The starting design is an 81-residue minibinder set against peptide deformylase from Candidatus Uhrbacteria, an enzyme that removes the formyl group from newly made proteins.

Target sequence: MILPIVTIPAALLRQQTKPLTKQELARKETQQLIDDMLETMPASHGIGLAAPQVNHSVRLTVIATDRKPLVVVNARIMQTSKDMENDEEGCLSIPGVYGTIPRHARIRVTFLDRKGKKITLRAQGLLARVFQHEIDHLDGILFVDRTNKFSTPITEEQRRTFVAHKNHNS

Starting binder: MSREERVRRLLEILRPIYEKVQRGEGNEEQREKFLSAVKEFLRENPGATSFEVIEALRELKEELGKSRIDFVDVFLRNMPY

Predicted structure:
Amino acid sequence: MILPIVTIPAALLRQQTKPLTKQELARKETQQLIDDMLETMPASHGIGLAAPQVNHSVRLTVIATDRKPLVVVNARIMQTSKDMENDEEGCLSIPGVYGTIPRHARIRVTFLDRKGKKITLRAQGLLARVFQHEIDHLDGILFVDRTNKFSTPITEEQRRTFVAHKNHNS
Amino acid sequence: MSREERVRRLLEILRPIYEKVQRGEGNEEQREKFLSAVKEFLRENPGATSFEVIEALRELKEELGKSRIDFVDVFLRNMPY
């Protein structure tokens, strides 16, 4: 099922998610949510989607690759490079807004796949950026929190909404 | 429009761009043309998905061989998350 994308100023976007136990991950409802997210992400023309963006406060994201998409459960960044890279980001939950965000150039991340198998991955480039963006969603952080450098004009009302949303719901 | 028909149309739109890059013709111009064509297709075809674009690019690679431009990477870097 294609799920609705939750947009700012929805409160759920600011909640910190709870990790899933392996028992919770194995539940039919959780596996169905994973399938729905795998369908929703490409249908929304996105390359990453976190569960809060589809109104579920669980530590789950899906990430597109040039091959099979990653199902990423309970992601944790274990190590980051000192090197930073500046690049543009957009967010399905903040339509029409783009900004330049510094991210770590390389990360080591651990997570579970959808079967509960532990995976450790070294990511760089775009994949590292998407992981950091999606993990922020799982912590209630939006990319507009990390930059003042927007490549699209933003109104004063939008700026006030971003600030109010961060303060009110965090 | 069916998934198969959307992928077929993507192949039709993208093949000339891919072929020009294969011939070394205006690589930067063709990169920009690619992005514009894909974004327009996705906007105009509500059922289209980012995975269908990746599939079409994969089929072009199998048919025509590797390109100097990594079109999948260019596409992914220009999509939201």
């Amino acid at each position: 099922m294609i799920l609705p994308i939750v947009t700012i100023p929805a409160a759920l976007l600011r909640q910190q998610t709870k990790p899933l136990t392996k028992q919770e991950l194995a539940r039919k409802e959780t596996q169905q949510l994973i399938d729905d997210m795998l369908e929703t992400m490409p249908a929304s023309h996105g390359i990453g989607l976190a569960a809060p963006q589809v109104n579920h406060s669980v530590r789950l994201t899906v990430i597109a690759t040039d091959r099979k998409p990653l199902v990423v459960v309970n992601a944790r960044i274990m190590q980051t490079s000192k090197d930073m890279e500046n690049d543009e980001e957009g967010c399905l939950s903040i339509p029409g807004v783009y900004g330049t965000i510094p991210r770590h150039a390389r990360i080591r991340v651990t997570f579970l796949d959808r079967k509960g198998k532990k995976i450790t991955l070294r990511a760089q480039g775009l994949l590292a950026r998407v992981f950091q963006h999606e993990i922020d969603h799982l912590d209630g952080i939006l990319f507009v929190d990390r930059t003042n450098k927007f490549s699209t004009p933003i109104t004063e009302e939008q700026r006030r909404t971003f600030v109010a949303h961060k303060n009110h719901n965090s | 429009m069916s998934r198969e028909e959307r992928v077929r149309r993507l192949l039709e739109i993208l093949r000339p761009i891919y072929e020009k890059v294969q011939r070394g013709e205006g690589n930067e111009e063709q990169r920009e043309k690619f992005l514009s064509a894909v974004k327009e297709f996705l906007r105009e075809n509500p059922g289209a998905t980012s995975f269908e674009v990746i599939e079409a690019l994969r089929e072009l690679k199998e048919e025509l061989g590797k390109s100097r431009i990594d079109f999948v990477d260019v596409f992914l870097r220009n999509m939201p998350y």

The binder's second and third helices and the loop between them meet the target around Pro42 and His45. Its fourth helix runs past the target's Asp66, Ile47 and Leu126, and its tail ends among the target's Gly90, Cys91 and His133. Every structure and verdict here comes from computation, with no affinity measured.

Problem. The binder's Pro80, in the tail, touches the target's Cys91 and Leu92 and forms a backbone hydrogen bond with Ile47. How does Pro80Asn fare?

Solution. It underperforms the starting design in silico. Asn80 keeps the bond but trades Cys91 for Gly90, and the binder's Tyr81 loses its contact with the target's Gly48 and its hydrogen bonds to Gln53 and His133. Proline's rigid ring may hold its neighbor in position.

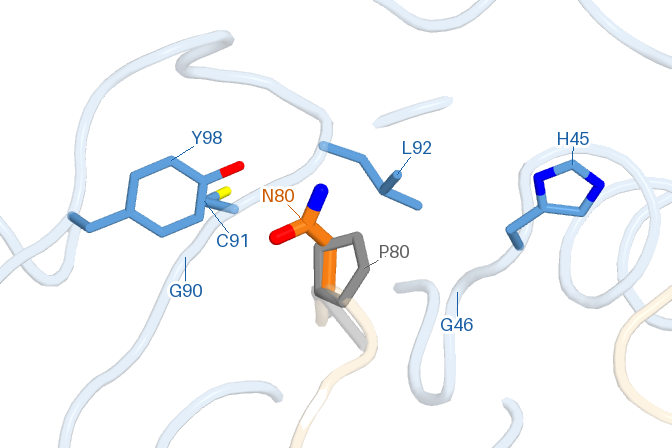
Pro80Asn, with the old side chain in gray, the new one in orange, and target residues including Gly90, Cys91 and Leu92 in blue. Dashes in these pictures mark polar contacts in a single prediction; a bond that most other predictions lack is treated as absent in the text.

Problem. Leu42, in the binder's second helix, rests against the target's His45. What does Leu42Met do?

Solution. Computed binding goes down. Met42 still meets His45, while the binder's Arg58 now lies near the target's like-charged Arg67. A flexible chain may support the histidine ring less firmly.

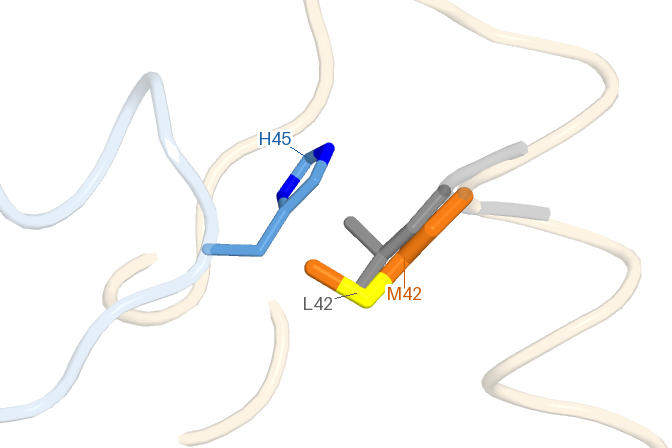
Leu42Met beside the target's His45.

Problem. The binder's Leu42 touches the target's His45, and Val72, in the fourth helix, touches Asp66. What happens with Leu42Phe and Val72Thr together?

Solution. Predicted affinity is higher, and this variant becomes the running best. Both positions keep their partners. Phenylalanine may stack with the histidine, and threonine may suit a charged neighbor better than valine does, but neither mutation can be credited alone.

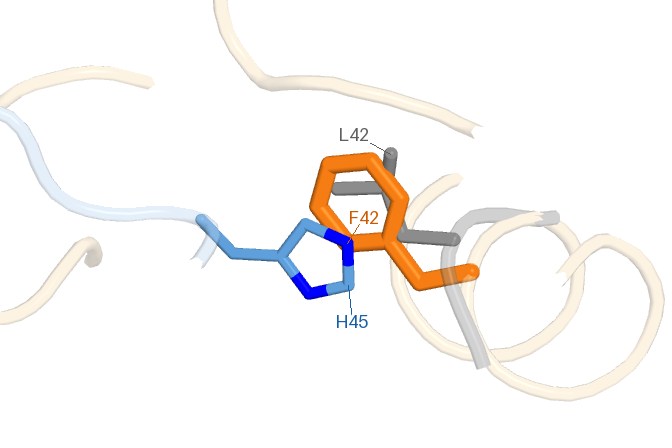
Leu42Phe next to the target's His45.

Problem. In the running best, Pro80 lies against the target's Gly46, Gly90, Cys91 and Leu92 and bonds to the Ile47 backbone. Does Pro80Met help or hurt?

Solution. The variant is expected to be a much weaker binder. Met80 reaches the target's Tyr98 but leaves Gly46, and the binder's Tyr81 again loses Gly48 and its bond to His133. Extra reach apparently cannot replace the shape proline gives the tail.

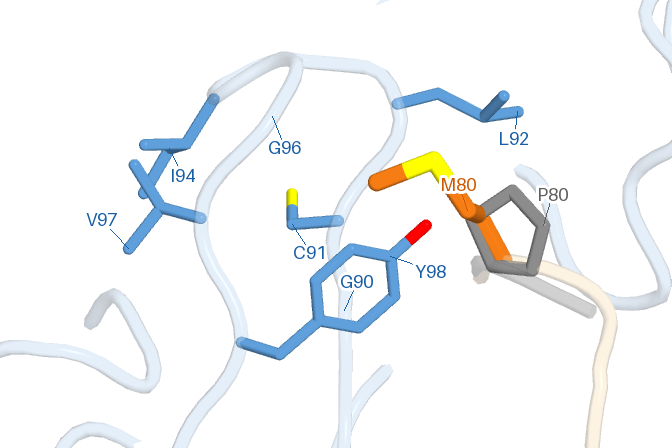
Pro80Met among the target's Gly90, Cys91, Leu92 and Tyr98.

Problem. Ser50, in the binder's third helix, touches the target's His45 and hydrogen-bonds to the backbones of Pro42 and Gly46. What follows from Ser50Lys?

Solution. Computed binding drops sharply, and the binder can no longer be placed reliably. Lysine is probably too long for a spot so close to the target's backbone.

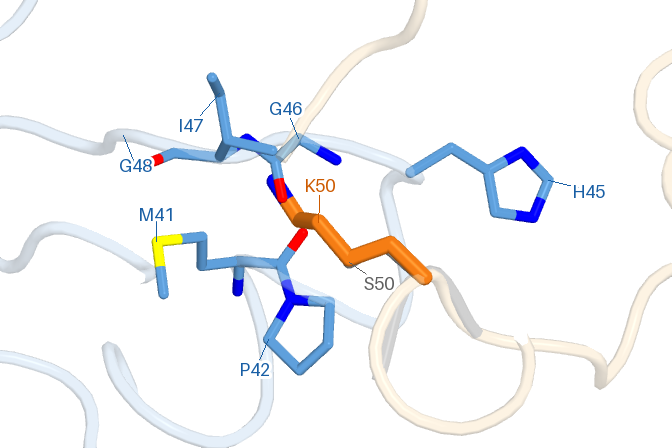
Ser50Lys, laid onto the earlier design's pose, near the target's Pro42, His45 and Gly46.

Problem. The binder's Arg77, in the fourth helix, forms a salt bridge with the target's Asp87 and touches Leu126. The terminal Tyr81 contacts the target's Ile47, Gly48, Glu89, Val130 and His133, with hydrogen bonds to Gly90 and His133. How do Arg77Phe and Tyr81Leu fare together?

Solution. The pair badly underperforms in silico. Phe77 touches the same partners but cannot form the salt bridge. Leu81 picks up Arg129 while losing Gly48, Val130 and the His133 bond. Either mutation could be responsible, or both.

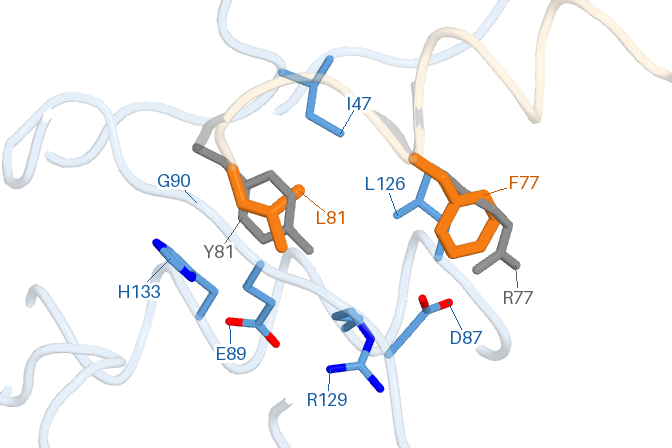
Arg77Phe and Tyr81Leu with the target's Asp87, Glu89, Leu126 and His133.

Problem. Thr49, in the loop before the binder's third helix, sits against the target's Pro42 and Ala43. What is the effect of Thr49Phe?

Solution. Predicted affinity is far lower, and no trustworthy arrangement of the complex emerges. A bulky ring may not fit where this loop approaches the target's helix.

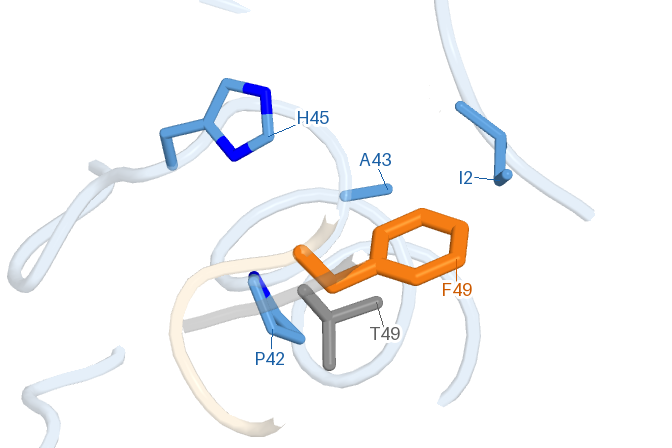
Thr49Phe near the target's Pro42, Ala43 and His45.

Problem. Met79, in the binder's tail, leans on the target's Ile47. Where does Met79Gln leave the design?

Solution. Computed binding is essentially unchanged, and the running best keeps methionine. Gln79 also touches Ile47, which suggests that a similarly long chain serves here even with a polar tip.

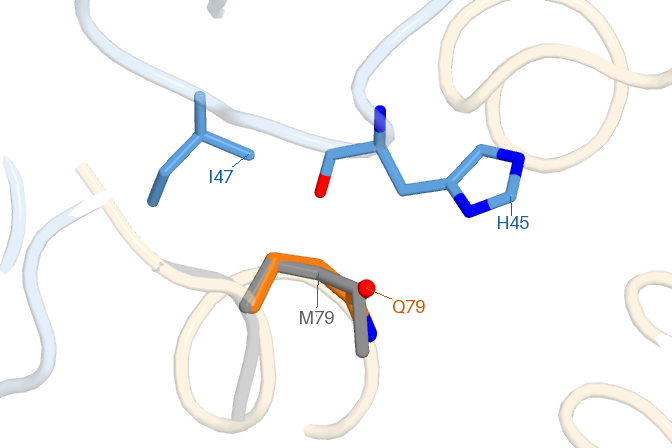
Met79Gln beside the target's His45 and Ile47.

Problem. The binder's Tyr81 nestles among the target's Ile47, Gly48, Glu89, Val130 and His133. What does Tyr81Gln do?

Solution. This variant is expected to be a far weaker binder. Gln81 retains only the backbone bond to Gly90 and a contact with His133. Farther away, the binder's Ser50 loses the target's His45 and Gly46. The large aromatic ring probably fills this site and steadies the whole pose.

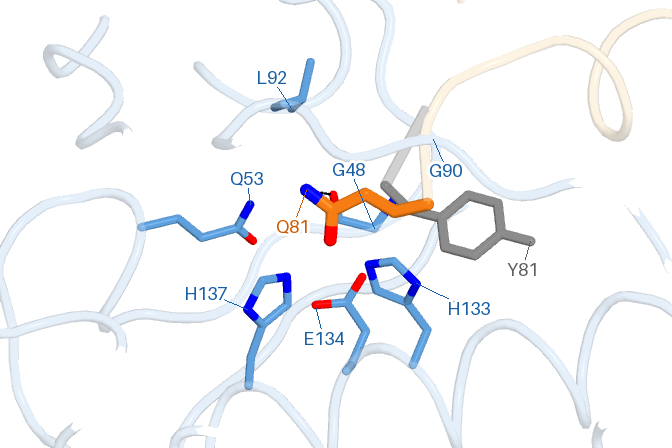
Tyr81Gln among the target's Gly48, Gln53, Gly90 and His133.

Problem. The binder's Ser50 bonds to the backbones of the target's Pro42 and Gly46 and lies against His45. How does Ser50Thr compare?

Solution. It outperforms the running best in silico and takes its place. Thr50 has the same partners, so the contacts alone do not explain the gain. Threonine keeps the hydroxyl, and its added methyl may make for a snugger fit.

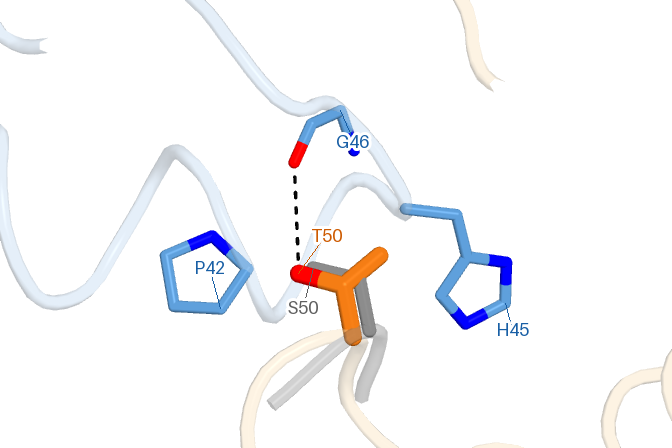
Ser50Thr with the target's Pro42, His45 and Gly46.

Problem. The binder's Arg77 pairs with the target's Asp87 and touches Leu126. What comes of Arg77Val?

Solution. Computed binding falls steeply. Val77 still meets Leu126, but the salt bridge is gone. Since only this residue changes, the result points to the value of a long, positive side chain here.

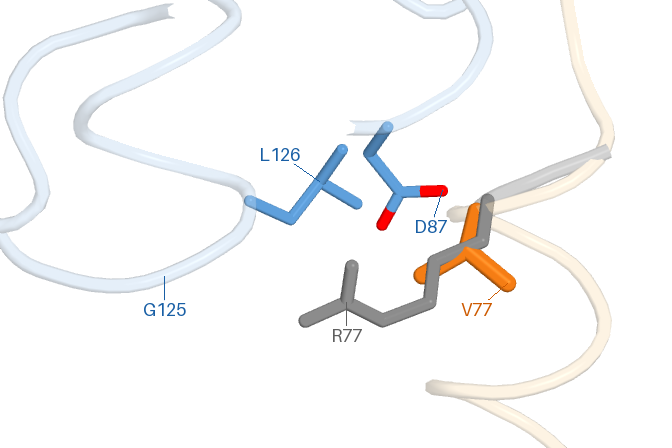
Arg77Val near the target's Asp87, Gly125 and Leu126.

Problem. The binder's Pro80 contacts the target's Gly90, Cys91 and Leu92, alongside its backbone bond to Ile47. What about Pro80Leu?

Solution. Predicted affinity is lower. Leu80 adds a backbone bond to the target's His45 and a contact with Tyr98, but lets go of Cys91. As with asparagine and methionine, the binder's Tyr81 parts from the target's Gly48, supporting the idea that proline positions the terminal residue.

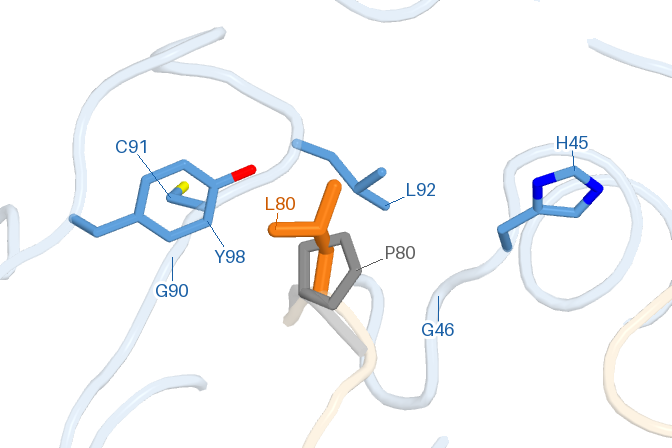
Pro80Leu among the target's His45, Gly90, Cys91, Leu92 and Tyr98.

Problem. The binder's Phe42 lies against the target's His45. How does Phe42His turn out?

Solution. It underperforms in silico by a wide margin. His42 still touches His45, but the backbone of the binder's Ala48 loses its hydrogen bond to that residue. A smaller, more polar ring may hold the target's histidine less well.

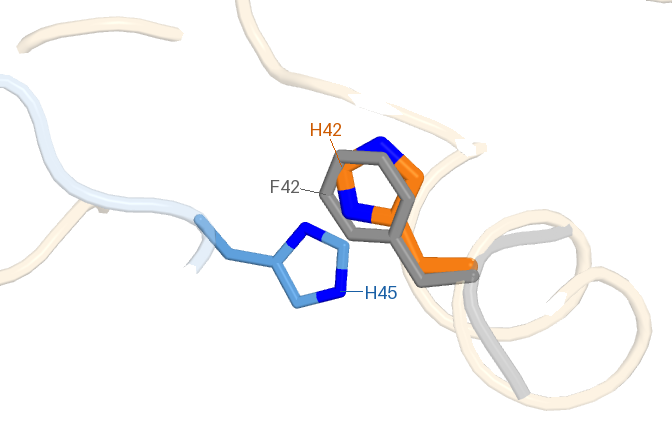
Phe42His facing the target's His45.

Problem. Leu76, in the binder's fourth helix, touches the target's Ile47. What does Leu76Met bring?

Solution. The variant is expected to be a stronger binder and becomes the running best. Met76 keeps Ile47 and also reaches the target's Ala64, Thr65 and Leu126. Its longer, unbranched chain seems to fill a largely nonpolar space that leucine leaves open.

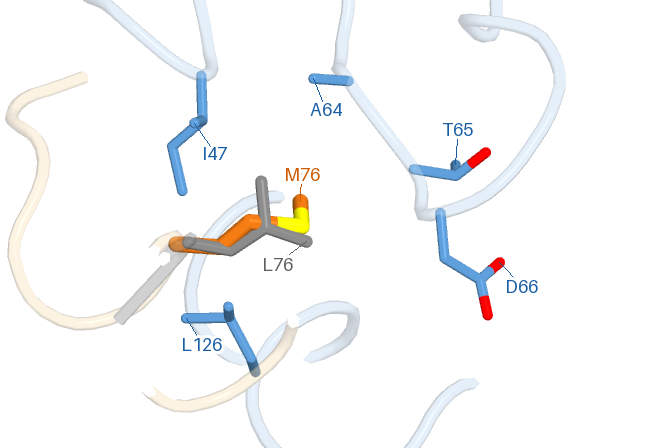
Leu76Met among the target's Ile47, Ala64, Thr65 and Leu126.

Problem. The binder's Phe42 and Thr50 both touch the target's His45, and Thr50 bonds to the backbones of Pro42 and Gly46. What happens with Phe42Asn and Thr50Ile together?

Solution. Computed binding goes down. Asn42 stays beside His45. Ile50 gains contact with the target's Ile47 but, lacking a hydroxyl, loses the Gly46 bond, and the binder's Phe51 loses the target's Met41. The missing ring and the missing hydroxyl are both plausible causes, and this variant cannot separate them.

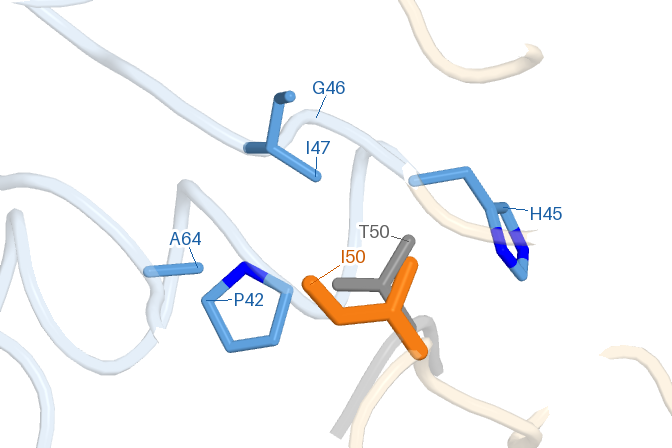
Thr50Ile near the target's Pro42, His45, Gly46 and Ile47.

Problem. The binder's Arg77 still bridges to the target's Asp87 and touches Leu126, while lying near the like-charged Arg129. How does Arg77Leu fare?

Solution. Predicted affinity is lower. Leu77 keeps only Leu126. Any relief from repulsion by Arg129 apparently fails to offset the lost salt bridge.

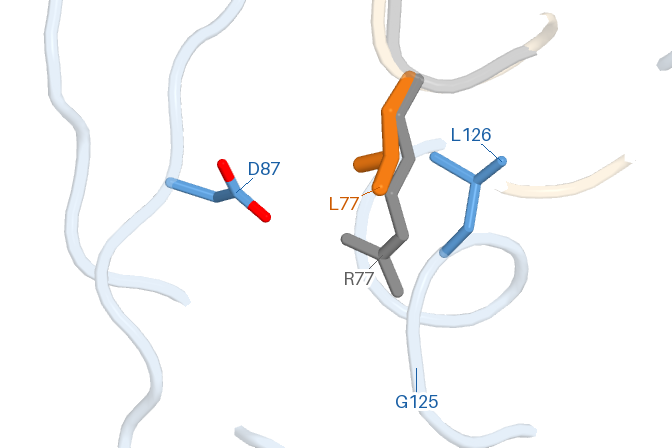
Arg77Leu near the target's Asp87, Gly125 and Leu126.

The best design overall carries Leu42Phe, Ser50Thr, Val72Thr and Leu76Met. It far outperforms the starting design in silico, and its interface is predicted with confidence.

Final binder: MSREERVRRLLEILRPIYEKVQRGEGNEEQREKFLSAVKEFFRENPGATTFEVIEALRELKEELGKSRIDFTDVFMRNMPY

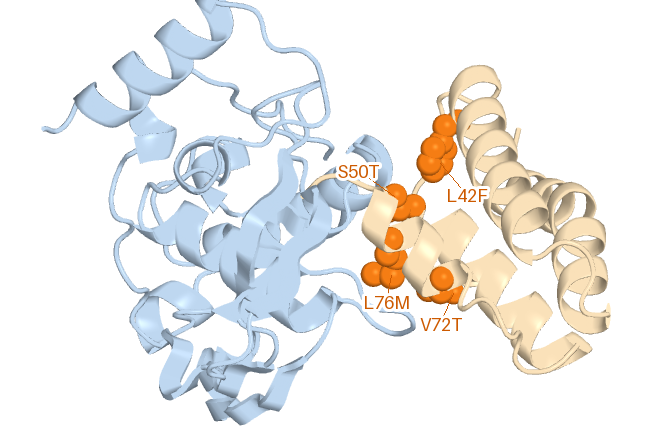
The whole final complex, with the target in pale blue, the binder in pale orange and the side chains that differ from the start as orange spheres.

What does this target want from a binder? The predictions favor a tail ending in a rigid Pro80 and an aromatic Tyr81, which fills the site by the target's Gly48, Val130 and His133. On the fourth helix they favor a long, flexible, nonpolar Met76 reaching from the target's Ile47 to Leu126, and a positive Arg77 paired with Asp87. Around the target's Pro42 and His45, they favor compact threonines at binder positions 49 and 50, with the hydroxyl at 50 bonding to Gly46. A nonpolar ring appears to suit binder position 42, although Phe42 arrives together with Thr72, whose own contribution is unknown. Position 79 accepts methionine or glutamine.

The predictions argue against bulky or long side chains at binder positions 49 and 50, methionine or polar residues at 42, and nonpolar replacements at 77. They also disfavor giving up Pro80 or shrinking Tyr81, even when the replacement finds new contacts.